Mutational analysis of a minibinder against a Nitrospiraceae DUF5069 domain-containing protein

Target sequence: MKEDLDKVKQQARDLRDDKEAPRRPREKLAGYALAARALDKCRATLVGWQGEYLSNCPLDQRWLKFAEIDYQEFRAFVATGATDDEVANWIGQHARKRPQSEIDAWNKKEGAVQLS

Starting minibinder, 76 residues: MENLTKEQLARLVAMVFKKKGLEAERMIVARLGGEFELDVFYRDKNGKEQYVFFDNEELEKLFPDFAEEVEEFLNQ

Structure prediction before any mutation:
């Protein structure tokens, strides 16, 4: 896969110094909570704009483990400069196939990110 | 909460974690448009690293009487 960090930068949020924040945990990408946030942190990390945020953190792993997606494969695809729609299609192709009711339940339970 | 600094909010959240028997090891505090968002790394009772997110709405659930707790904290 060929990287295109200029395209990544065009789509990344600048997470330094309270300029922006990654999308909220409940915001969906490809139907999954947490995924949009993971994408924003991944893009920012690729271009040095991550600030204090951590890509591939335990929160990101909560989604990646549910979807059964390897972080390094996800990051490699994001590094090509893929758009949100292209990333969503990629997630749909690589994620474990599940009934929508199972994804909905996961989104409500695990995607809420509550202190237990 | 609009009158809190990031540092004051972090200390209040650390107090809540301590009351629950947990220790917050790291916090990322962002303030965007007058609202806070927090990422908190902590260890659960099994010693496993955990992560939790709070926006303003979730912070209000941690502090049901938030104004009173803030006032008490600030007067210490």

The site on the DUF5069 protein consisted mostly of loops: target Asp18 to Arg26, Glu52 to Cys57, and the tail from Val113 to Ser116. Target helices contributed Arg37, Leu59 and Arg62. The binder met this surface mainly with three strands and its first helix. All structures and changes in binding were computed, not measured.

Each candidate was built from, and compared with, the running best, initially the starting design. Residues belong to the binder unless identified as the target's.

1. Ile28→Arg + Glu35→Leu + Tyr42→Leu scored far below the starting design. Ile28 had rested against target Glu52 and Tyr53, and Tyr42 against target Leu115, while Glu35 only grazed target Arg24. The candidate could not be placed reliably on the target, so lost packing was a plausible but unconfirmed cause.

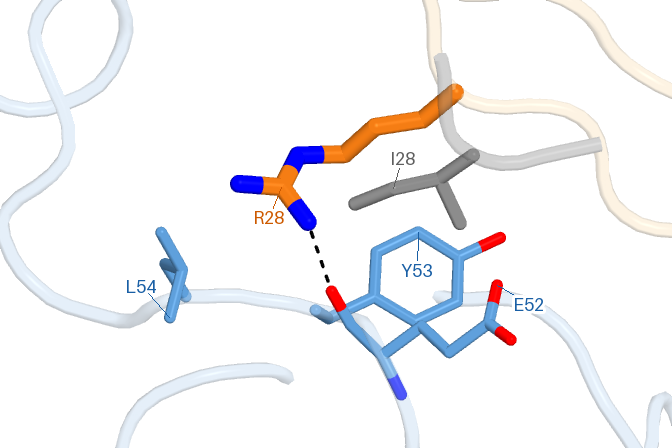
Ile28→Arg beside target Glu52, Tyr53 and Leu54, with the old side chain gray, the new one orange and target residues blue. Dashes in these pictures mark polar contacts in a single prediction; the text counts only contacts that most of the models share.

2. Tyr42→Met + Tyr51→Leu was predicted to destabilize the complex greatly. On strand 3, Leu51 kept the contact with target Leu59 and the backbone hydrogen bond to target Arg62, and added packing against target Cys57 and Pro58. On strand 2, however, Met42 scarcely reached target Leu115, and Lys20 lost its contact with that leucine. A looser hold on the target's tail may have outweighed the gains.

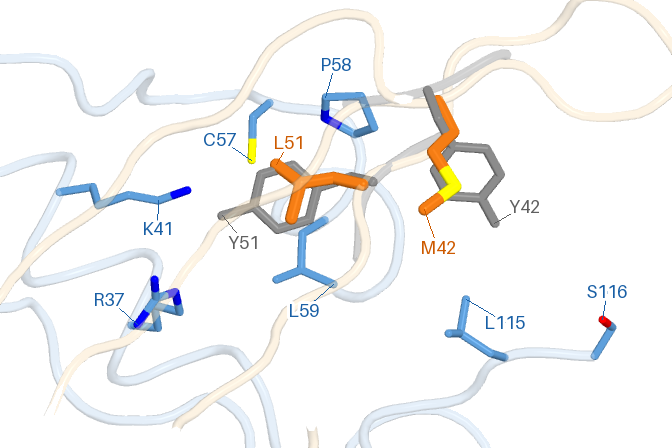
Tyr51→Leu and Tyr42→Met, with target Cys57, Pro58, Leu59 and Leu115.

3. Glu35→Lys + Phe54→Met improved predicted binding and became the running best. Glu35 on strand 2 and Phe54 on strand 3 had only brushed target Arg24 and Leu115, respectively. Neither replacement made a lasting contact with the target, so the contacts did not explain the gain.

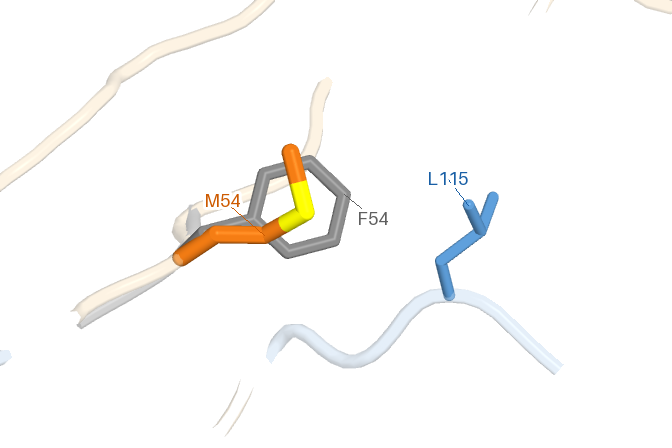
Phe54→Met, shown with target Leu115.

4. Leu32→Glu + Asp55→Ser gave a much poorer predicted binder, with no dependable placement. Leu32 had lain against target Asp18, Glu20 and Ala21, where a carboxylate would probably be repelled. Serine, being neutral, could not replace the salt bridge from loop residue Asp55 to target Arg24.

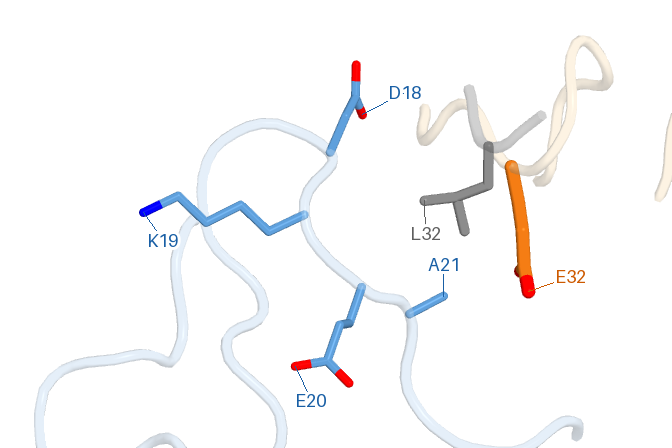
Leu32→Glu at target Asp18, Lys19, Glu20 and Ala21.

5. Arg31→Tyr + Asp55→Glu left predicted binding essentially unchanged and was not carried forward. Position 31, on strand 1, hydrogen-bonded to target Asp18 through its backbone, and tyrosine preserved that bond. Glu55 lay against target Arg24 and retained the salt bridge, suggesting that either acidic side chain could serve.

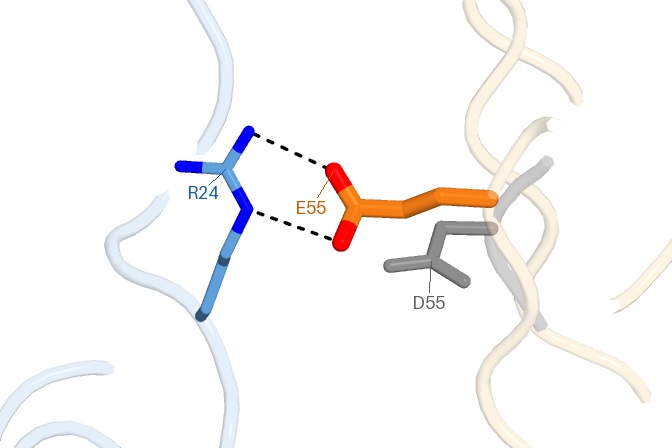
Asp55→Glu next to target Arg24.

6. Phe17→Ile + Leu32→Tyr was expected to be a far weaker binder. Phe17 on helix 1 had contacted target Leu115, and Leu32 the loop around target Glu20. Isoleucine may have been too short and tyrosine too bulky, but the modelled complex was too uncertain to tell.

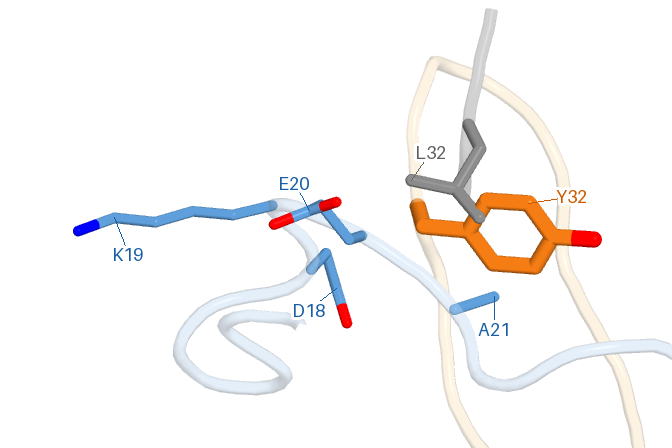
Leu32→Tyr with the target loop from Asp18 to Ala21.

7. Phe17→Met + Met27→Lys + Phe53→Trp sharply reduced predicted binding. Met17 gave up most of the contact with target Leu115, and Lys27 lost a marginal one with target Glu52. On strand 3, Trp53 still met target Pro25, Arg37 and Val113 but exchanged target Arg24 for Leu59, while the salt bridge of Glu37 moved from target Arg24 to target Arg37. Either the thinner packing at the tail or this rearrangement could have been responsible.

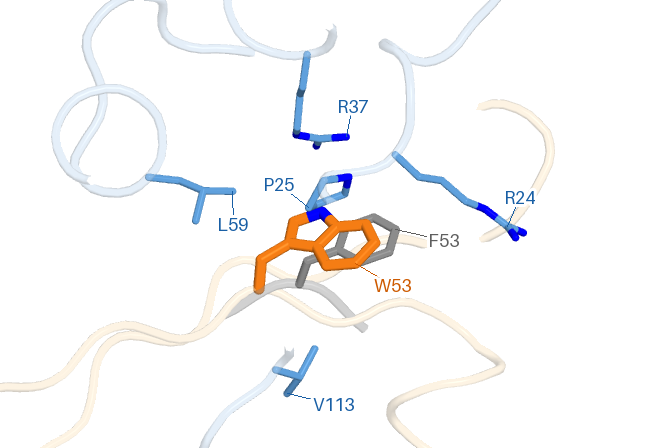
Phe53→Trp among target Arg24, Pro25, Arg37, Leu59 and Val113.

8. Leu32→Arg + Asp39→Leu + Asp55→Arg scored far below the running best. The binder shifted, and Arg32 formed hydrogen bonds to target Tyr53 and the backbone of target Asp18 and Glu20. However, the salt bridges from Asp39 to target Arg37, Asp55 to target Arg24 and Lys6 to target Asp18 disappeared. Arg55 now sat close to both target arginines, probably replacing attraction with repulsion.

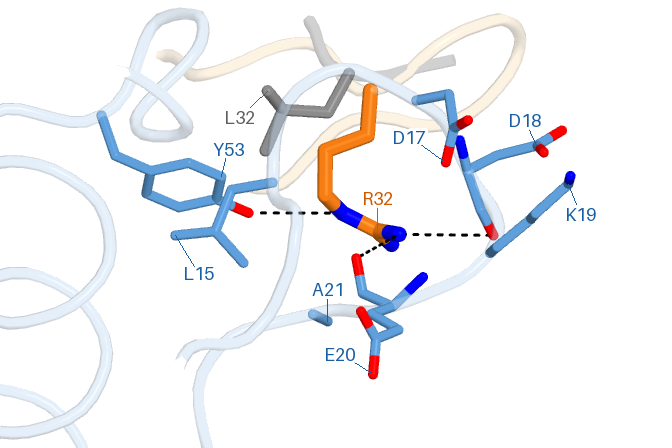
Leu32→Arg near target Asp18, Glu20, Ala21 and Tyr53, with the old binder overlaid on the new pose.

9. With Ile28→Tyr + Val52→Asn, predicted binding was greatly reduced, and no reliable arrangement emerged. Val52 on strand 3 had nestled against target Val113, Gln114 and Leu115, a largely nonpolar stretch likely to suit an amide poorly. The larger ring at position 28 may also have crowded target Glu52 and Tyr53.

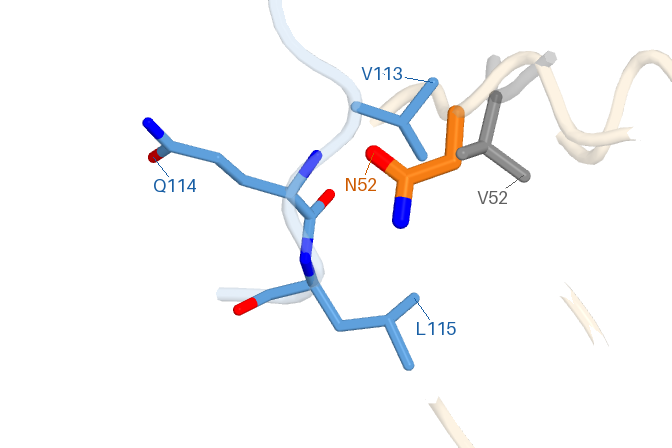
Val52→Asn alongside target Val113, Gln114 and Leu115.

10. Arg31→Lys + Glu37→Leu + Asn56→Glu was predicted to stabilize the complex and became the running best. Lys31 kept the backbone hydrogen bond to target Asp18, and position 56 on helix 2 had no persistent target contact before or after. On strand 2, Leu37 surrendered the salt bridge to target Arg24 and only skimmed that residue and target Ala21. Elsewhere, Phe53 lost contact with target Arg37, but Tyr42 gained a hydrogen bond to the backbone of target Ser116 and Glu58 met target Val113. Closer engagement of the tail may have helped, although no single mutation could be credited.

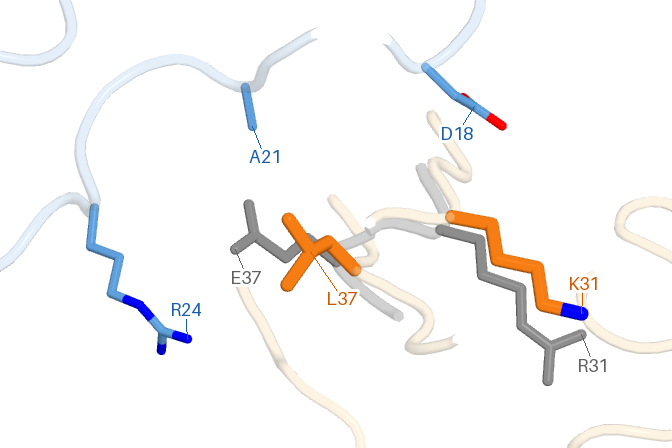
Glu37→Leu and Arg31→Lys, with target Asp18, Ala21 and Arg24.

11. Ala30→Pro + Glu58→Tyr was a much poorer predicted binder than the new running best. On helix 2, Tyr58 hydrogen-bonded to the backbone of target Val113 but forfeited the glutamate's salt bridge to target Arg26. Position 30 kept its faint contacts with target Asp18 and Tyr53, although proline, which lacks a backbone NH, may have disturbed strand 1.

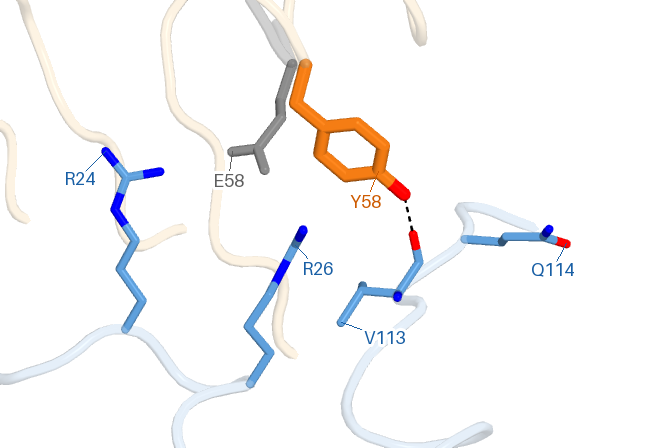
Glu58→Tyr with target Arg24, Arg26, Val113 and Gln114.

12. Ala10→Lys + Glu58→Tyr scored below the running best. Neither residue at position 10, on helix 1, engaged the target steadily. Tyr58 lay against target Gln114 and bonded to the backbone of target Leu115. The salt bridge to target Arg26 was again missing, and the new contacts apparently did not compensate.

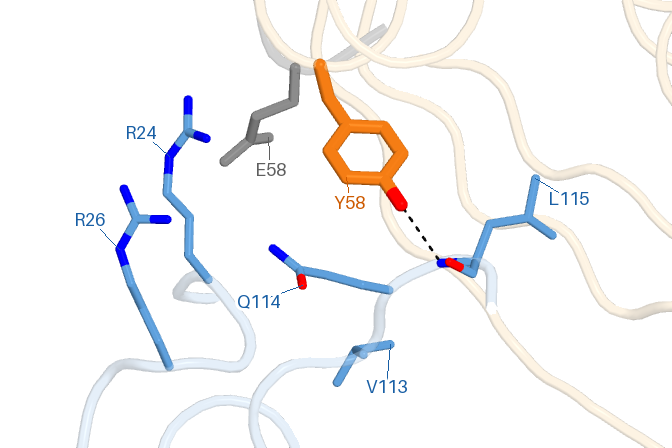
Glu58→Tyr with target Arg26, Val113, Gln114 and Leu115.

13. Ile28→Leu + Lys31→His was expected to be a weaker binder. Leu28 still touched target Glu52 and Tyr53, and His31 retained the backbone hydrogen bond to target Asp18. The contacts thus offered no explanation, although β-branched isoleucine generally suits a strand better than leucine does.

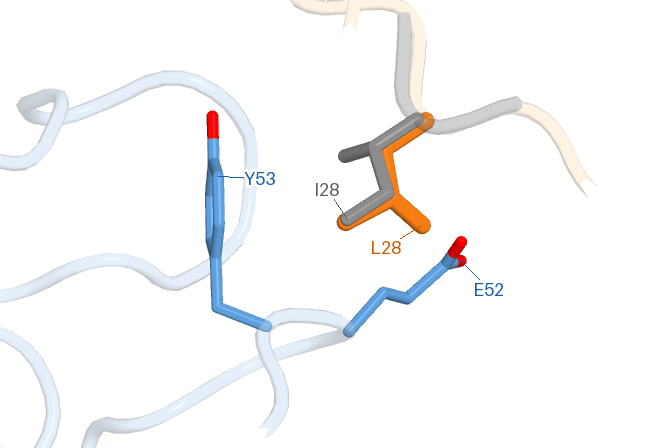
Ile28→Leu beside target Glu52 and Tyr53.

14. Asp39→Gln + Tyr42→Asp + Phe53→Tyr was predicted to destabilize the complex severely, leaving the binder's position uncertain. The mutations removed the charge paired with target Arg37, replaced the ring against target Leu115 with a carboxylate, and added a hydroxyl to the ring beside target Arg24 and Pro25. Their effects could not be separated.

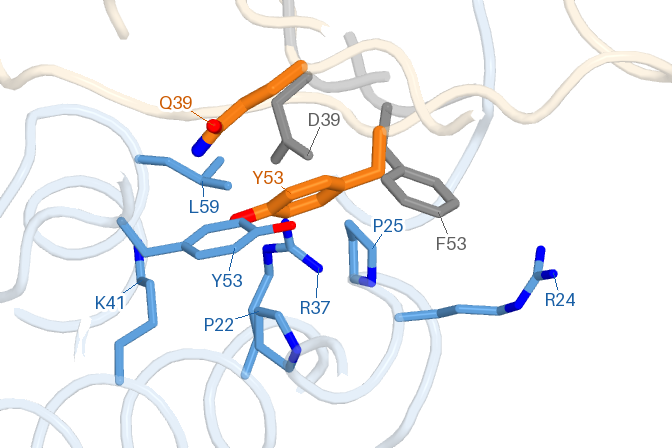
Phe53→Tyr and Asp39→Gln near target Arg24, Pro25 and Arg37, with the candidate overlaid on the earlier design's pose.

15. Ile28→Leu + Leu32→His + Asp44→Ser reduced predicted binding. His32 gained a hydrogen bond to the backbone of target Asp18 but lost contact with target Lys19. Leu28 preserved the packing at its position, and Ser44, like the aspartate, only grazed target Ser116. Ile28→Leu was shared with candidate 13, which made it a possible cause without isolating it.

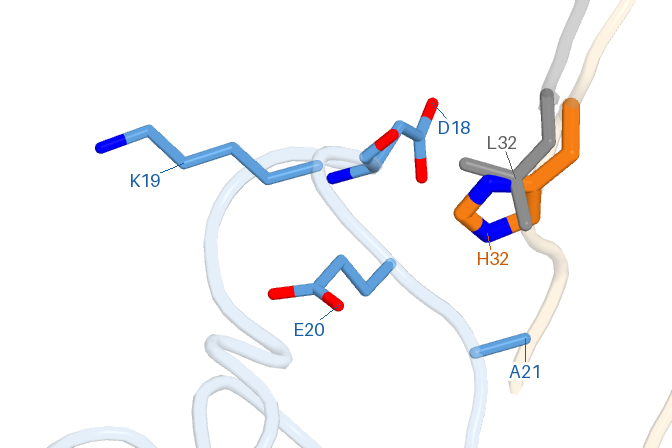
Leu32→His at target Asp18, Lys19, Glu20 and Ala21.

16. Ala10→Lys + Arg26→Phe + Gln50→Arg scored about level with the running best and was not retained. Phe26 on strand 1 stayed against target Leu54 but lost the hydrogen bond to the backbone of target Glu52. Arg50 on strand 3 likewise kept contact with target Ser116 without the former hydrogen bond, so both bonds appeared dispensable. Lys10 just reached target Glu52, and its apparent tolerance here pointed to Glu58→Tyr as the liability in candidate 12.

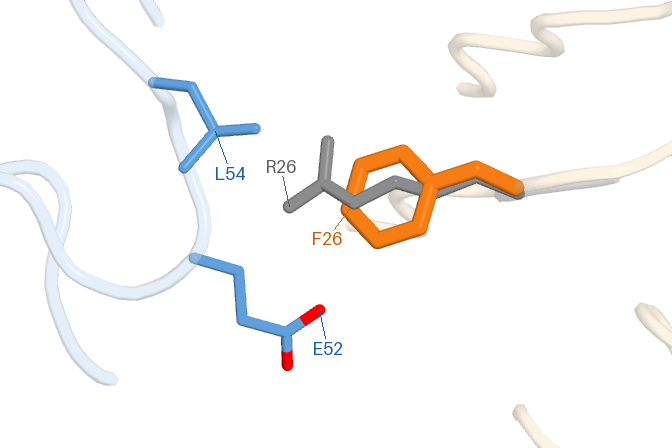
Arg26→Phe next to target Glu52 and Leu54.

17. Lys6→Tyr + Tyr42→Thr produced a far poorer predicted binder, for which no trustworthy complex was obtained. Tyrosine could not reproduce the salt bridge from Lys6 on helix 1 to target Asp18. Threonine was probably too short to cover target Leu115 and reach the backbone of target Ser116 as Tyr42 had.

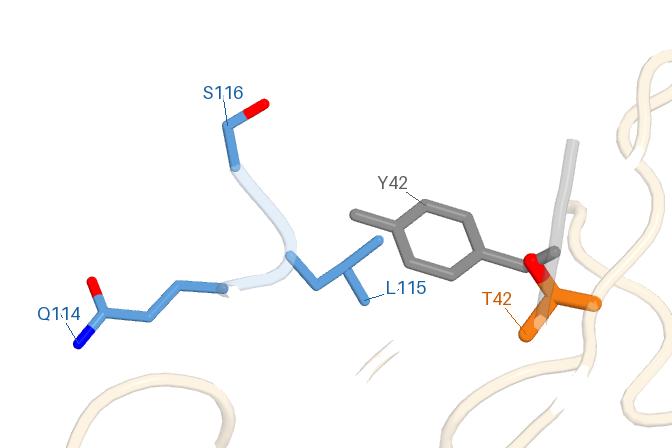
Tyr42→Thr with target Gln114, Leu115 and Ser116.

18. For Lys6→Phe + Leu37→Glu, predicted binding was much reduced. Glu37 recovered its salt bridge to target Arg24. Phe6 touched target Asp18 without pairing with its charge, and Leu32 lost contact with that aspartate. The result was consistent with a preference for Lys6, Leu37 or both, and showed that restoring a salt bridge did not guarantee a gain.

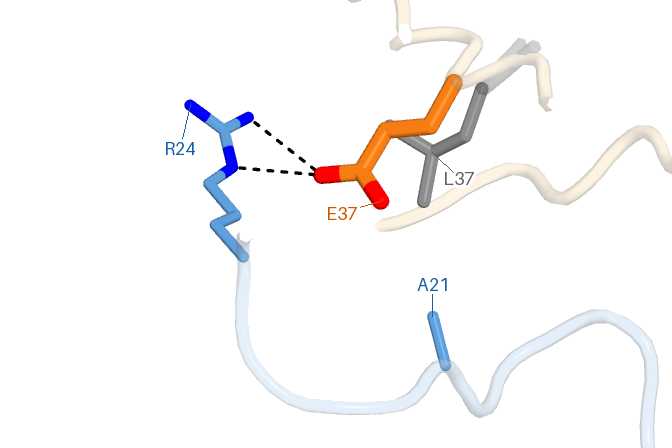
Leu37→Glu near target Ala21 and Arg24.

19. Tyr42→Pro + Gln50→Asn scored far below the running best. Pro42 made no sustained target contact, and Asn50 left target Ser116, merely brushing target Arg62. Leu22 also parted from target Leu115, and binder Arg26 from target Leu54. Loss of the aromatic ring, perhaps compounded by proline distorting strand 2, probably loosened the hold on the tail.

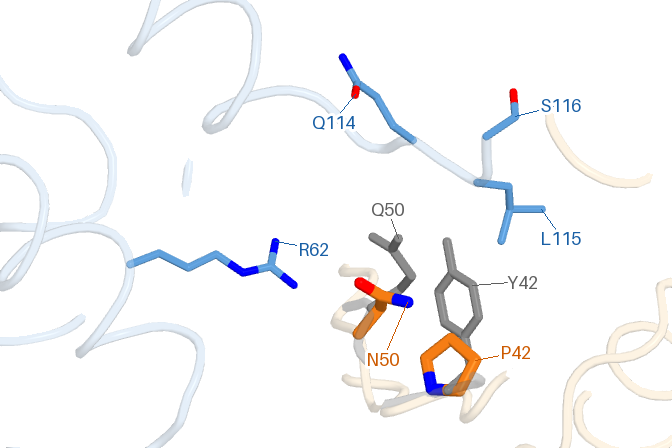
Gln50→Asn and Tyr42→Pro, with target Arg62, Gln114, Leu115 and Ser116.

The best design overall was candidate 10, carrying Arg31→Lys + Glu35→Lys + Glu37→Leu + Phe54→Met + Asn56→Glu. It was a better predicted binder than the starting design, and its interface was modelled with confidence.

Final sequence: MENLTKEQLARLVAMVFKKKGLEAERMIVAKLGGKFLLDVFYRDKNGKEQYVFMDEEELEKLFPDFAEEVEEFLNQ

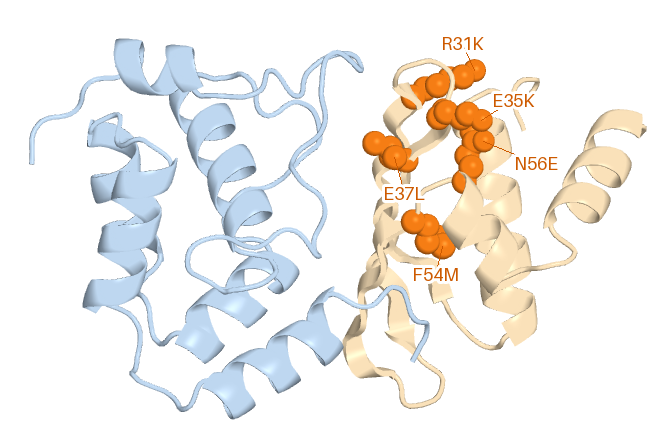
The final complex, with the target pale blue, the binder pale orange and side chains that differ from the start as orange spheres.

Because mutations always came in groups, preferences at individual positions remained inferences. The predictions favored a largely nonpolar enclosure for target Leu115, formed by Phe17, Lys20, Leu22, Tyr42, Val52, Leu62 and Phe63. Every candidate that replaced Phe17, Tyr42 or Val52 scored far lower. The predictions also favored retaining Ile28 against target Glu52 and Tyr53, Leu32 against the target loop from Asp18 to Ala21, and Phe53 against target Arg24 and Pro25.

Around this packing, the favored charges were complementary: Lys6 for target Asp18, Asp39 for target Arg37, Asp or Glu at 55 for target Arg24, and Glu58 for target Arg26. Position 37 did not need an acid, and positions 26, 31 and 50 accepted some variation. On these predictions, a binder should avoid small or polar replacements around target Leu115, positive charge facing the target's arginines, proline in its strands, and trading established packing or charge pairs for new hydrogen bonds.